Minibinder design against a Staphylococcus helix-turn-helix transcriptional regulator

Target sequence: MEVKRLTVMKILAQKKWSIKYLSKVVPMNYIYLVNILNKKSNPSEVMAYKIADALEVEIEDIFEFELKEV

Starting binder sequence: SEEVRRAIEEVRRATEELIELISDGTERRLRNAAKFFSHAIHRLASERLVREVLERYEDELERAIEREDAELFARVLRAILEELERRVLAQ

In silico complex, binder last:
Amino acid sequence: MEVKRLTVMKILAQKKWSIKYLSKVVPMNYIYLVNILNKKSNPSEVMAYKIADALEVEIEDIFEFELKEV
Amino acid sequence: SEEVRRAIEEVRRATEELIELISDGTERRLRNAAKFFSHAIHRLASERLVREVLERYEDELERAIEREDAELFARVLRAILEELERRVLAQ
């Protein structure tokens, strides 16, 4: 499950949140969140749910299923 | 096989964690949970088998989501997983 980075950054800008603030809202480790946003790590399904819930969006708004990347 | 049983156990644990997270869920949370669950169960079986099982519960699942009924939602997810487990293990 791969993140739609530009979409997440747009949502954060609209909310006037930093990535650091998002990490506190989820909550989750800041470095882990940064790695997900930079596509260096993929979240588990549960973690993807928690990120989407924190941003108040649907999961598919901010994540793609991994099989579509090939 | 042991690998199949281990995968089932992993999906079951993830499903129960999800159910705990949506216990006071809104429609948005339940729809997100359904998408998570759908993704997770595709690890257990072919798309055809998953689709056959999901089709049997699709109306009830949508009803639970529309009514924001987390208890019905949880029962439906568990029923889907139990049926999928039976089909996968039965060969």
């Amino acid at each position: 499950m791969e993140v739609k980075r530009l979409t997440v950054m747009k949502i954060l800008a609209q909310k006037k949140w930093s990535i650091k603030y998002l990490s506190k809202v989820v909550p989750m480790n800041y470095i882990y969140l940064v790695n997900i946003l930079n596509k260096k790590s993929n979240p588990s399904e549960v973690m993807a749910y928690k990120i989407a819930d924190a941003l108040e969006v649907e999961i598919e708004d901010i994540f793609e299923f991994e099989l579509k990347e090939v | 096989s042991e690998e199949v049983r281990r995968a089932i156990e992993e999906v079951r644990r993830a499903t129960e964690e999800l159910i705990e997270l949506i216990s006071d869920g809104t429609e948005r949370r339940l729809r997100n949970a359904a998408k998570f669950f759908s993704h997770a169960i595709h690890r257990l079986a072919s798309e055809r088998l998953v689709r056959e099982v999901l089709e049997r519960y699709e109306d009830e699942l949508e009803r639970a989501i529309e009514r924001e009924d987390a208890e019905l939602f949880a029962r439906v997810l568990r029923a889907i997983l139990e049926e999928l487990e039976r089909r996968v293990l039965a060969q």

All structures and binding effects described here were computed, and none was measured.

Round 1. The change K35R was made in helix 2 of the binder, where the lysine lay against target E60 and formed a salt bridge with it. The change was predicted to be tolerated, and the starting design remained the parent. Arginine kept the salt bridge and rested against target I59 and F65. With the positive charge preserved, the extra contacts apparently added little.

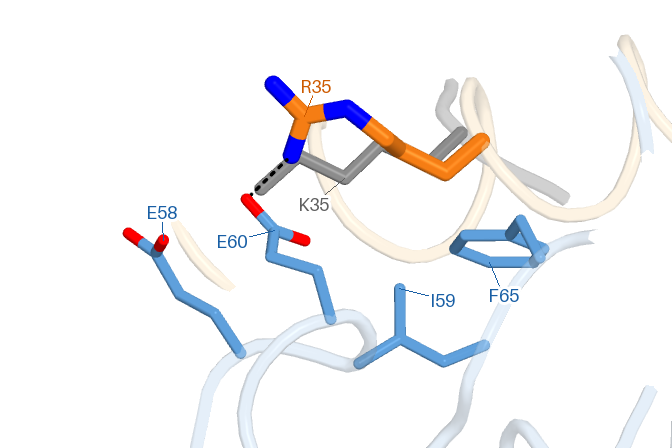
K35R is shown with target E58, I59, E60 and F65, with the old side chain in gray, the new one in orange and target residues in blue. Each close-up shows one of several predicted models, with close polar atoms joined by dashes; the text counts only contacts that most of the models share.

Round 2. N32D altered a helix 2 asparagine that touched target Y49, E58 and I59 and hydrogen-bonded to the backbone of V57 and I59. The variant was predicted to bind more weakly and was dropped. It had no reliable bound model. Aspartate has nearly the same shape but cannot donate a hydrogen bond from its side chain, and it probably suffered from carrying a negative charge into an acidic part of the target.

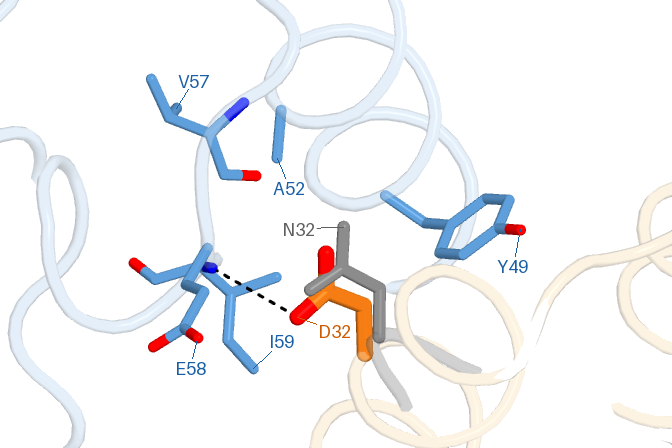
N32D is shown with target Y49, A52, V57, E58 and I59.

Round 3. Binder L18, in helix 1, rested on the ring of target Y49 and was changed to methionine (L18M). Predicted affinity stayed about level, so the parent was retained. Methionine touched the same tyrosine, suggesting that another nonpolar side chain of similar size could do the same job.

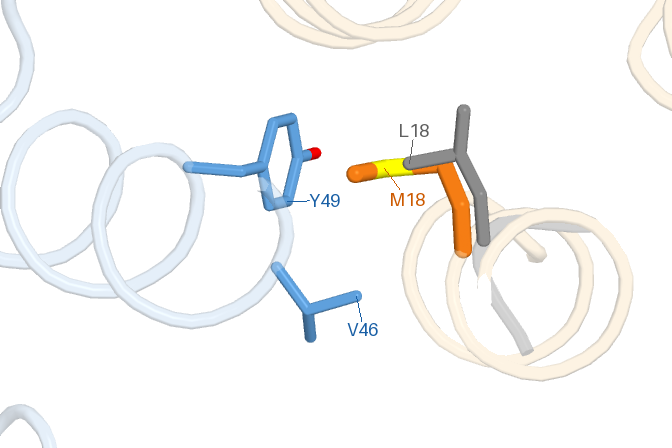
L18M is shown beside target V46 and Y49.

Round 4. K35S shortened the binder lysine that paired with target E60. This was predicted to be tolerated, though it did not displace the parent. Serine made a hydrogen bond to E60 in place of the salt bridge. A positive charge therefore seemed dispensable here, perhaps because a small polar group could still engage the glutamate.

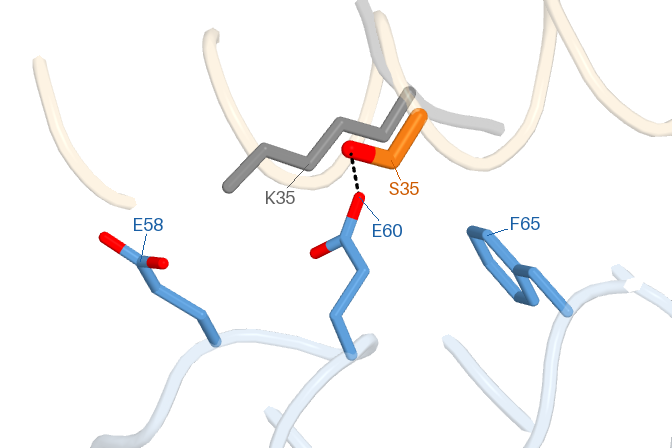
K35S is shown with target E58, E60 and F65.

Round 5. R29V replaced a helix 2 arginine that lay against target Y49 and D53 and formed a salt bridge with D53. The change was predicted to be severely damaging and was discarded. The variant could not be placed on the target with confidence. Valine is short and uncharged, so it likely left D53 without a partner, and its branching close to the backbone is also a poor fit for a helix.

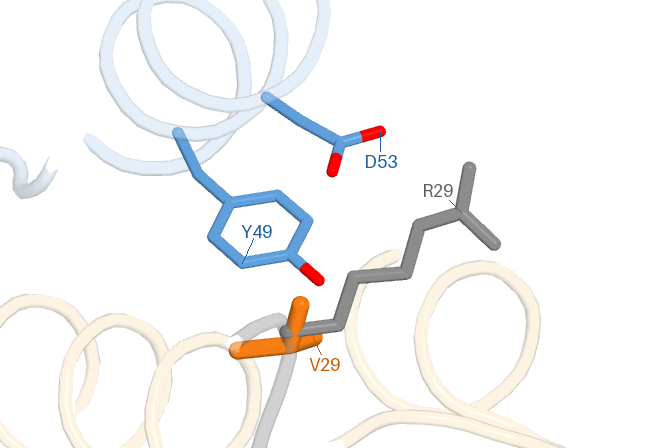
R29V is shown next to target Y49 and D53.

Round 6. In helix 1 of the binder, L21 sat against target Y49 and K50, and L21Y put an aromatic ring in its place. Much weaker binding was predicted, and the parent stood. No dependable bound arrangement emerged. The larger, more rigid tyrosine may not have fitted where leucine met the target helix, although no other residue was tried here to test that idea.

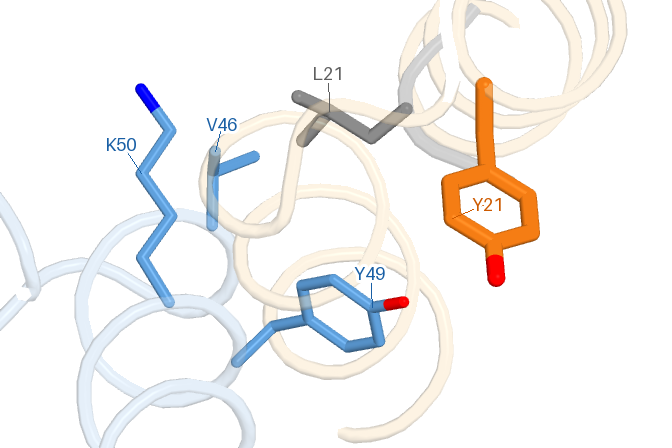
L21Y, laid onto the parent's pose, is shown with target V46, Y49 and K50.

Round 7. L18V put a smaller side chain at the binder position that leaned on target Y49. It was expected to leave affinity essentially unchanged and was not carried forward. Valine touched both V46 and Y49 of the target, while binder I22 lost its contact with Y49. Together with L18M, this suggested some latitude among aliphatic side chains at position 18.

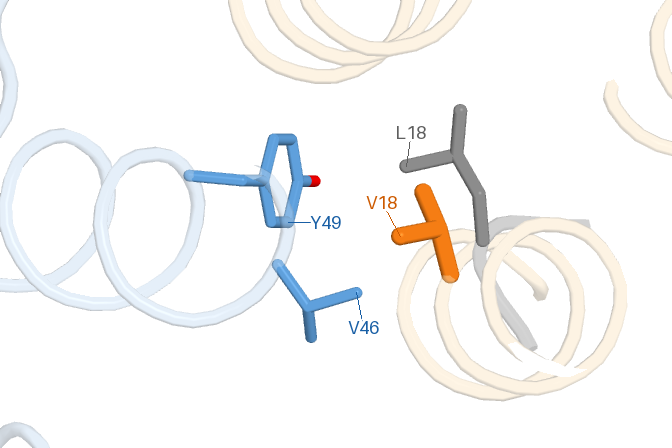
L18V is shown beside target V46 and Y49.

Round 8. F36Y added a hydroxyl to the helix 2 phenylalanine that nestled against target E45 and I59. The change was expected to reduce affinity and was set aside. The bound model was too uncertain to assign new contacts. A plausible reason was that the site had no room for a longer ring system, or no partner for a buried hydroxyl.

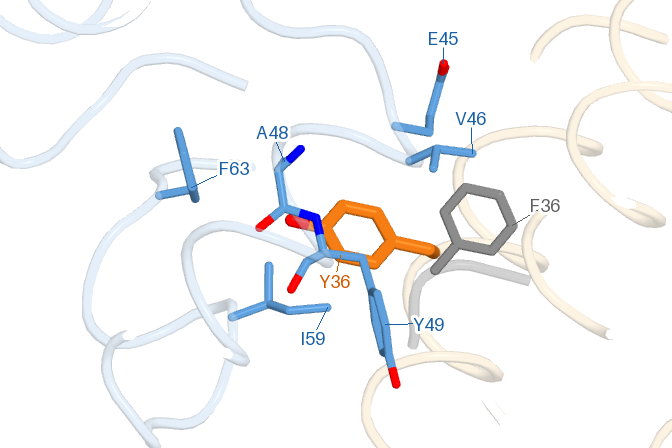
F36Y is shown among target E45, V46, A48, Y49, I59 and F63.

Round 9. R29I exchanged the binder arginine that touched target Y49 and paired with D53 for isoleucine. This variant was predicted to bind far more weakly, leaving the parent in place. As with valine, no trustworthy complex was obtained. An extra carbon did not help, which pointed to the missing charge, the branched shape or both as the likely problem.

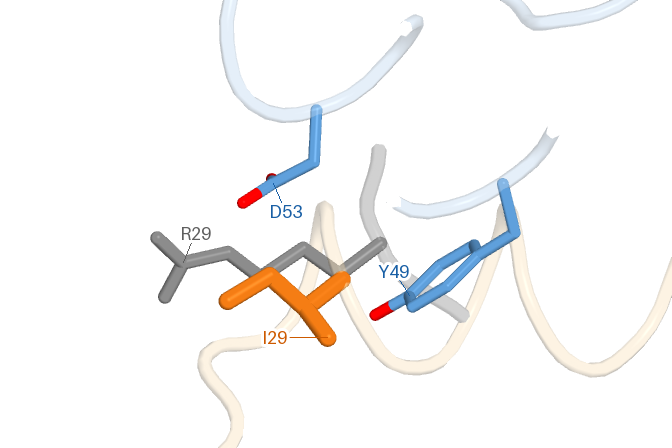
R29I is shown next to target Y49 and D53.

Round 10. E62R reversed a charge in helix 3 of the binder, at a glutamate that had no consistent contact with the target. The change was predicted to be advantageous, and the variant became the new parent. The arginine made no lasting target contact either, but binder R31 gained a salt bridge with target E58. Any benefit was presumably indirect, perhaps through a more positive binder facing an acidic site. Contacts at position 62 itself did not explain it.

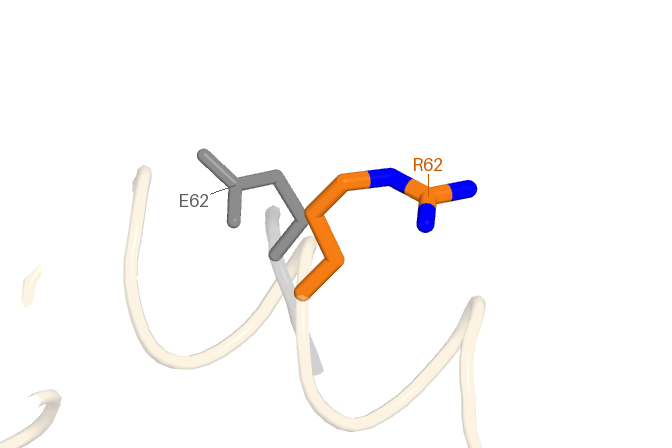
E62R is shown alone, with no target residue close enough to be drawn.

Round 11. F36M was made on the E62R parent, in which the binder phenylalanine touched target M1, E45, A48, Y49 and I59. The variant was predicted to bind much more tightly and took over as the parent, now carrying F36M and E62R. Methionine kept M1, E45 and I59, gave up A48 and Y49, and reached F65. Elsewhere, binder L18 picked up target V46, and binder H39 lost target M1. Given the result for tyrosine, the site seemed to suit a slim, flexible nonpolar chain better than a rigid ring.

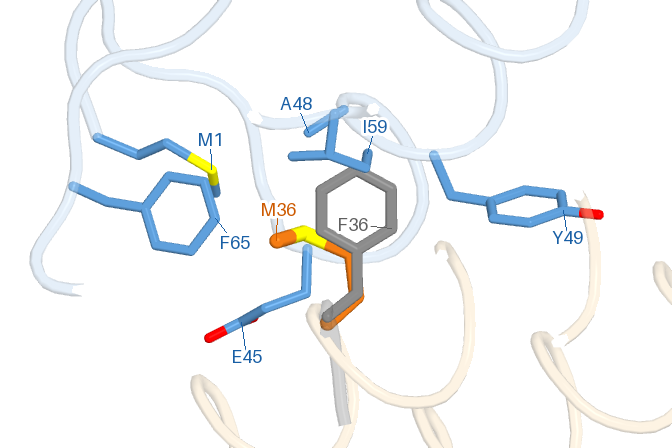
F36M is shown among target M1, E45, A48, Y49, I59 and F65.

Round 12. The binder's own E58, in helix 3, only grazed target V70 and was changed to arginine (E58R). No appreciable shift in affinity was predicted, and the parent was kept. Arginine settled against V70, but this peripheral contact seemed to be worth little. The charge reversal that helped at position 62 was thus no general recipe for helix 3.

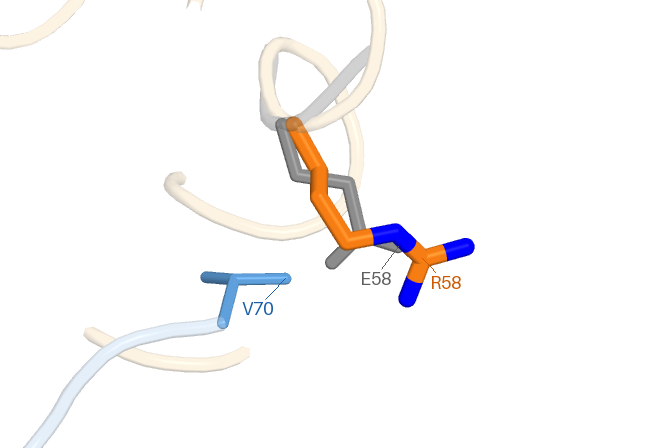
Binder E58R is shown beside target V70.

Round 13. R29K placed lysine at the binder position where arginine touched target Y49 and formed a salt bridge with D53. The change was predicted to be tolerated and was not adopted. Lysine still lay against D53, though without a defined salt bridge or the Y49 contact. Set beside valine and isoleucine, which were tried on the starting design, this suggested that a long, positive side chain near D53 mattered more than the exact pairing.

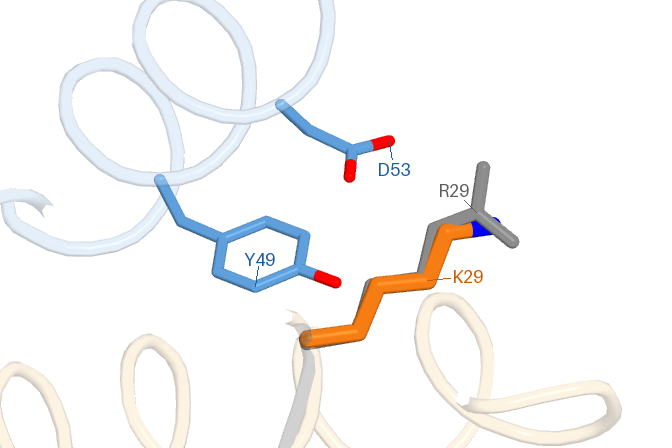
R29K is shown next to target Y49 and D53.

Round 14. S38A removed the hydroxyl from a helix 2 serine that only brushed target K68. The variant was predicted to bind about as tightly as the parent, which was retained. Alanine made glancing contact with target K68 and V70, so the hydroxyl had probably contributed little.

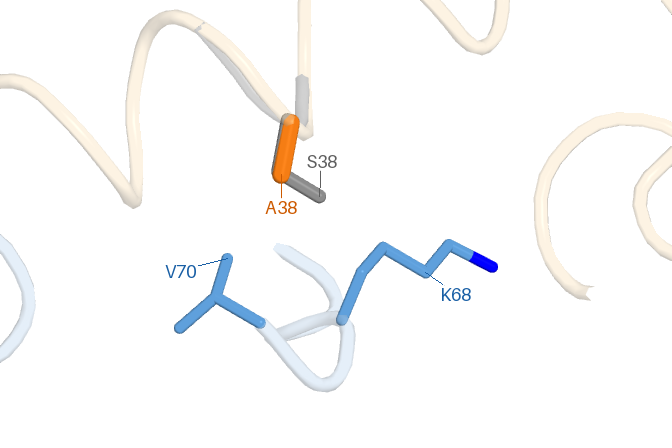
S38A is shown with target K68 and V70.

Round 15. N32D was tried again, this time alongside F36M and E62R. The binder asparagine still touched target Y49, E58 and I59 and hydrogen-bonded to the backbone of V57 and I59. The change was again predicted to be damaging and was rejected. Aspartate kept the packing and the bond to I59, but it lost the bond to V57 and sat close to the like charge of target E60. Among other rearrangements, binder K35 lost a salt bridge with target E58. This supported the inference that the loop needed a neutral amide able to both donate and accept hydrogen bonds.

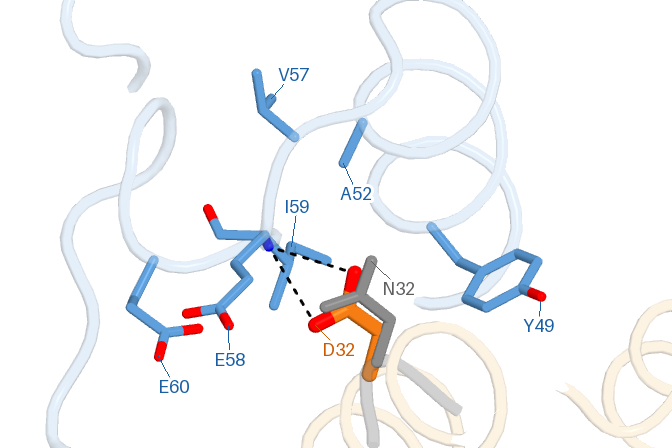
N32D is shown with target Y49, A52, V57, E58, I59 and E60.

Round 16. L18Y introduced a ring where the binder leucine now touched both V46 and Y49 of the target. A reduction in affinity was expected, so the parent stayed. Tyrosine kept both contacts and added a hydrogen bond to the V46 backbone. However, binder I22 and R29 lost target Y49, and binder E47 no longer packed against target K68. Unlike methionine or valine, the ring was probably bulky enough to unsettle the surrounding interface, at a cost the new bond did not repay.

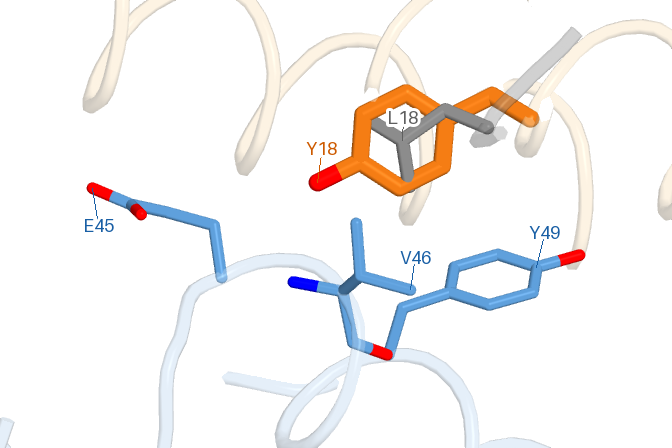
L18Y is shown with target E45, V46 and Y49.

Round 17. E47K reversed the charge of a helix 3 glutamate that lay against target K68 and formed a salt bridge with it. The change was predicted to be tolerated but was not carried forward. Lysine paired with target E66 instead, and binder K35 gained contact with target I59. With opposite charges available nearby on the target, one salt bridge apparently stood in for the other.

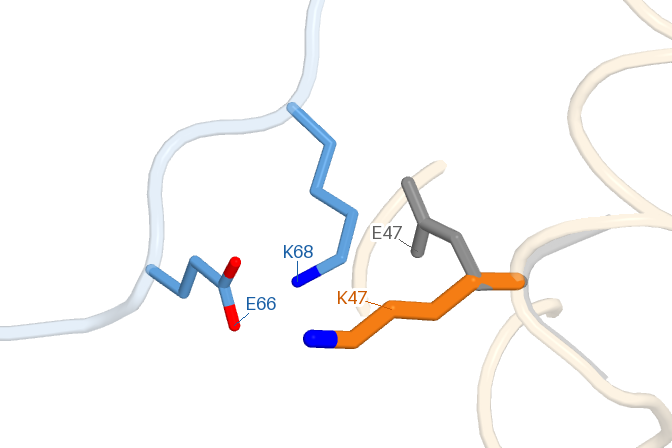
E47K is shown with target E66 and K68.

Round 18. I22A trimmed a helix 1 isoleucine that rested on target Y49. Binding was predicted to be much the same, and the parent was unchanged. Alanine hardly reached the tyrosine, while binder L21 gained a backbone hydrogen bond to it. The isoleucine's packing seemed either minor or offset by that bond.

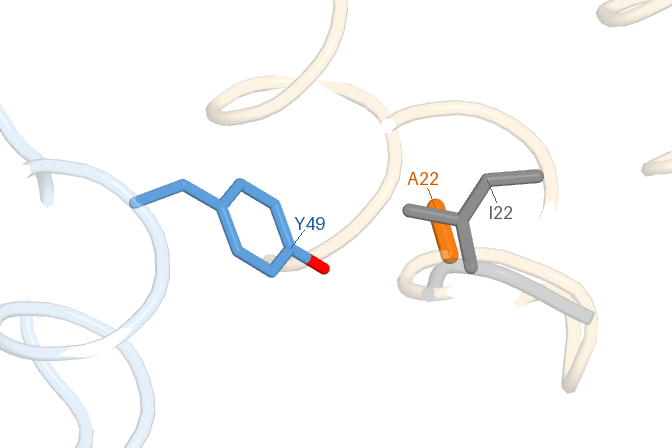
I22A is shown beside target Y49.

Round 19. E55A removed a negative charge from helix 3 of the binder, at a position with no persistent target contact. It was expected neither to enhance nor to reduce affinity, and it was not kept. Alanine also stayed clear of the target, consistent with a position that played little part in the interface.

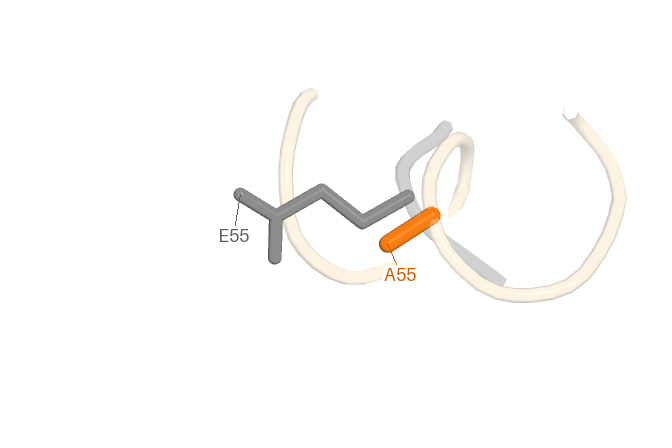
E55A is shown alone, as no target residue lies close enough to be drawn.

The best design overall was the parent established in round 11, which differed from the start by F36M and E62R. It was predicted to bind much more tightly than the starting design, and its interface was modelled with confidence.

Final binder sequence: SEEVRRAIEEVRRATEELIELISDGTERRLRNAAKMFSHAIHRLASERLVREVLERYEDELRRAIEREDAELFARVLRAILEELERRVLAQ

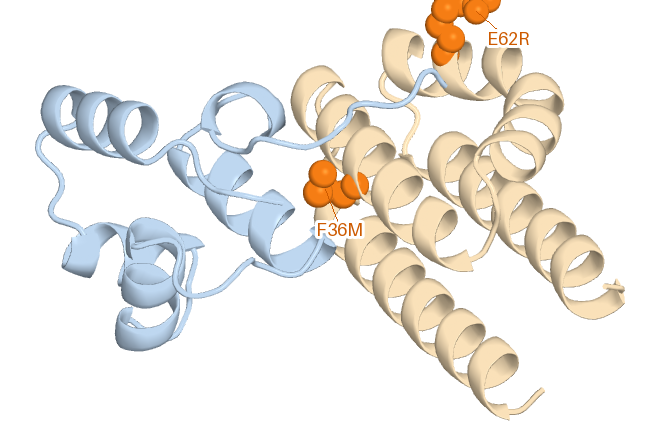
The whole final complex is shown with the target in pale blue, the binder in pale orange and the side chains that differ from the start as orange spheres.

The predictions favored a binder whose helix 2 carried the interface through positions 29, 32 and 36. Position 29 suited a long, positive side chain, arginine or lysine, facing target D53. Position 32 suited asparagine, bonded to the backbone of target V57 and I59. Position 36 did best with methionine, fitted among target M1, E45, I59 and F65. In helix 1, the predictions favored aliphatic residues around target Y49, with leucine at 21 and leucine, methionine or valine at 18. Binder R31, H39 and R43 met target E58 and E45 in the final model, but they were never varied.

Arginine was favored over glutamate at binder position 62, for reasons that remained uncertain, while positions 22, 35, 38, 47, 55 and 58 accepted the changes tried. The predictions argued against valine or isoleucine at 29, a negative charge at 32, and tyrosine at 18, 21 or 36. Overall, they favored well-fitting, nonaromatic packing at these nonpolar positions, an amide for the target's loop backbone, and a positive charge beside target D53.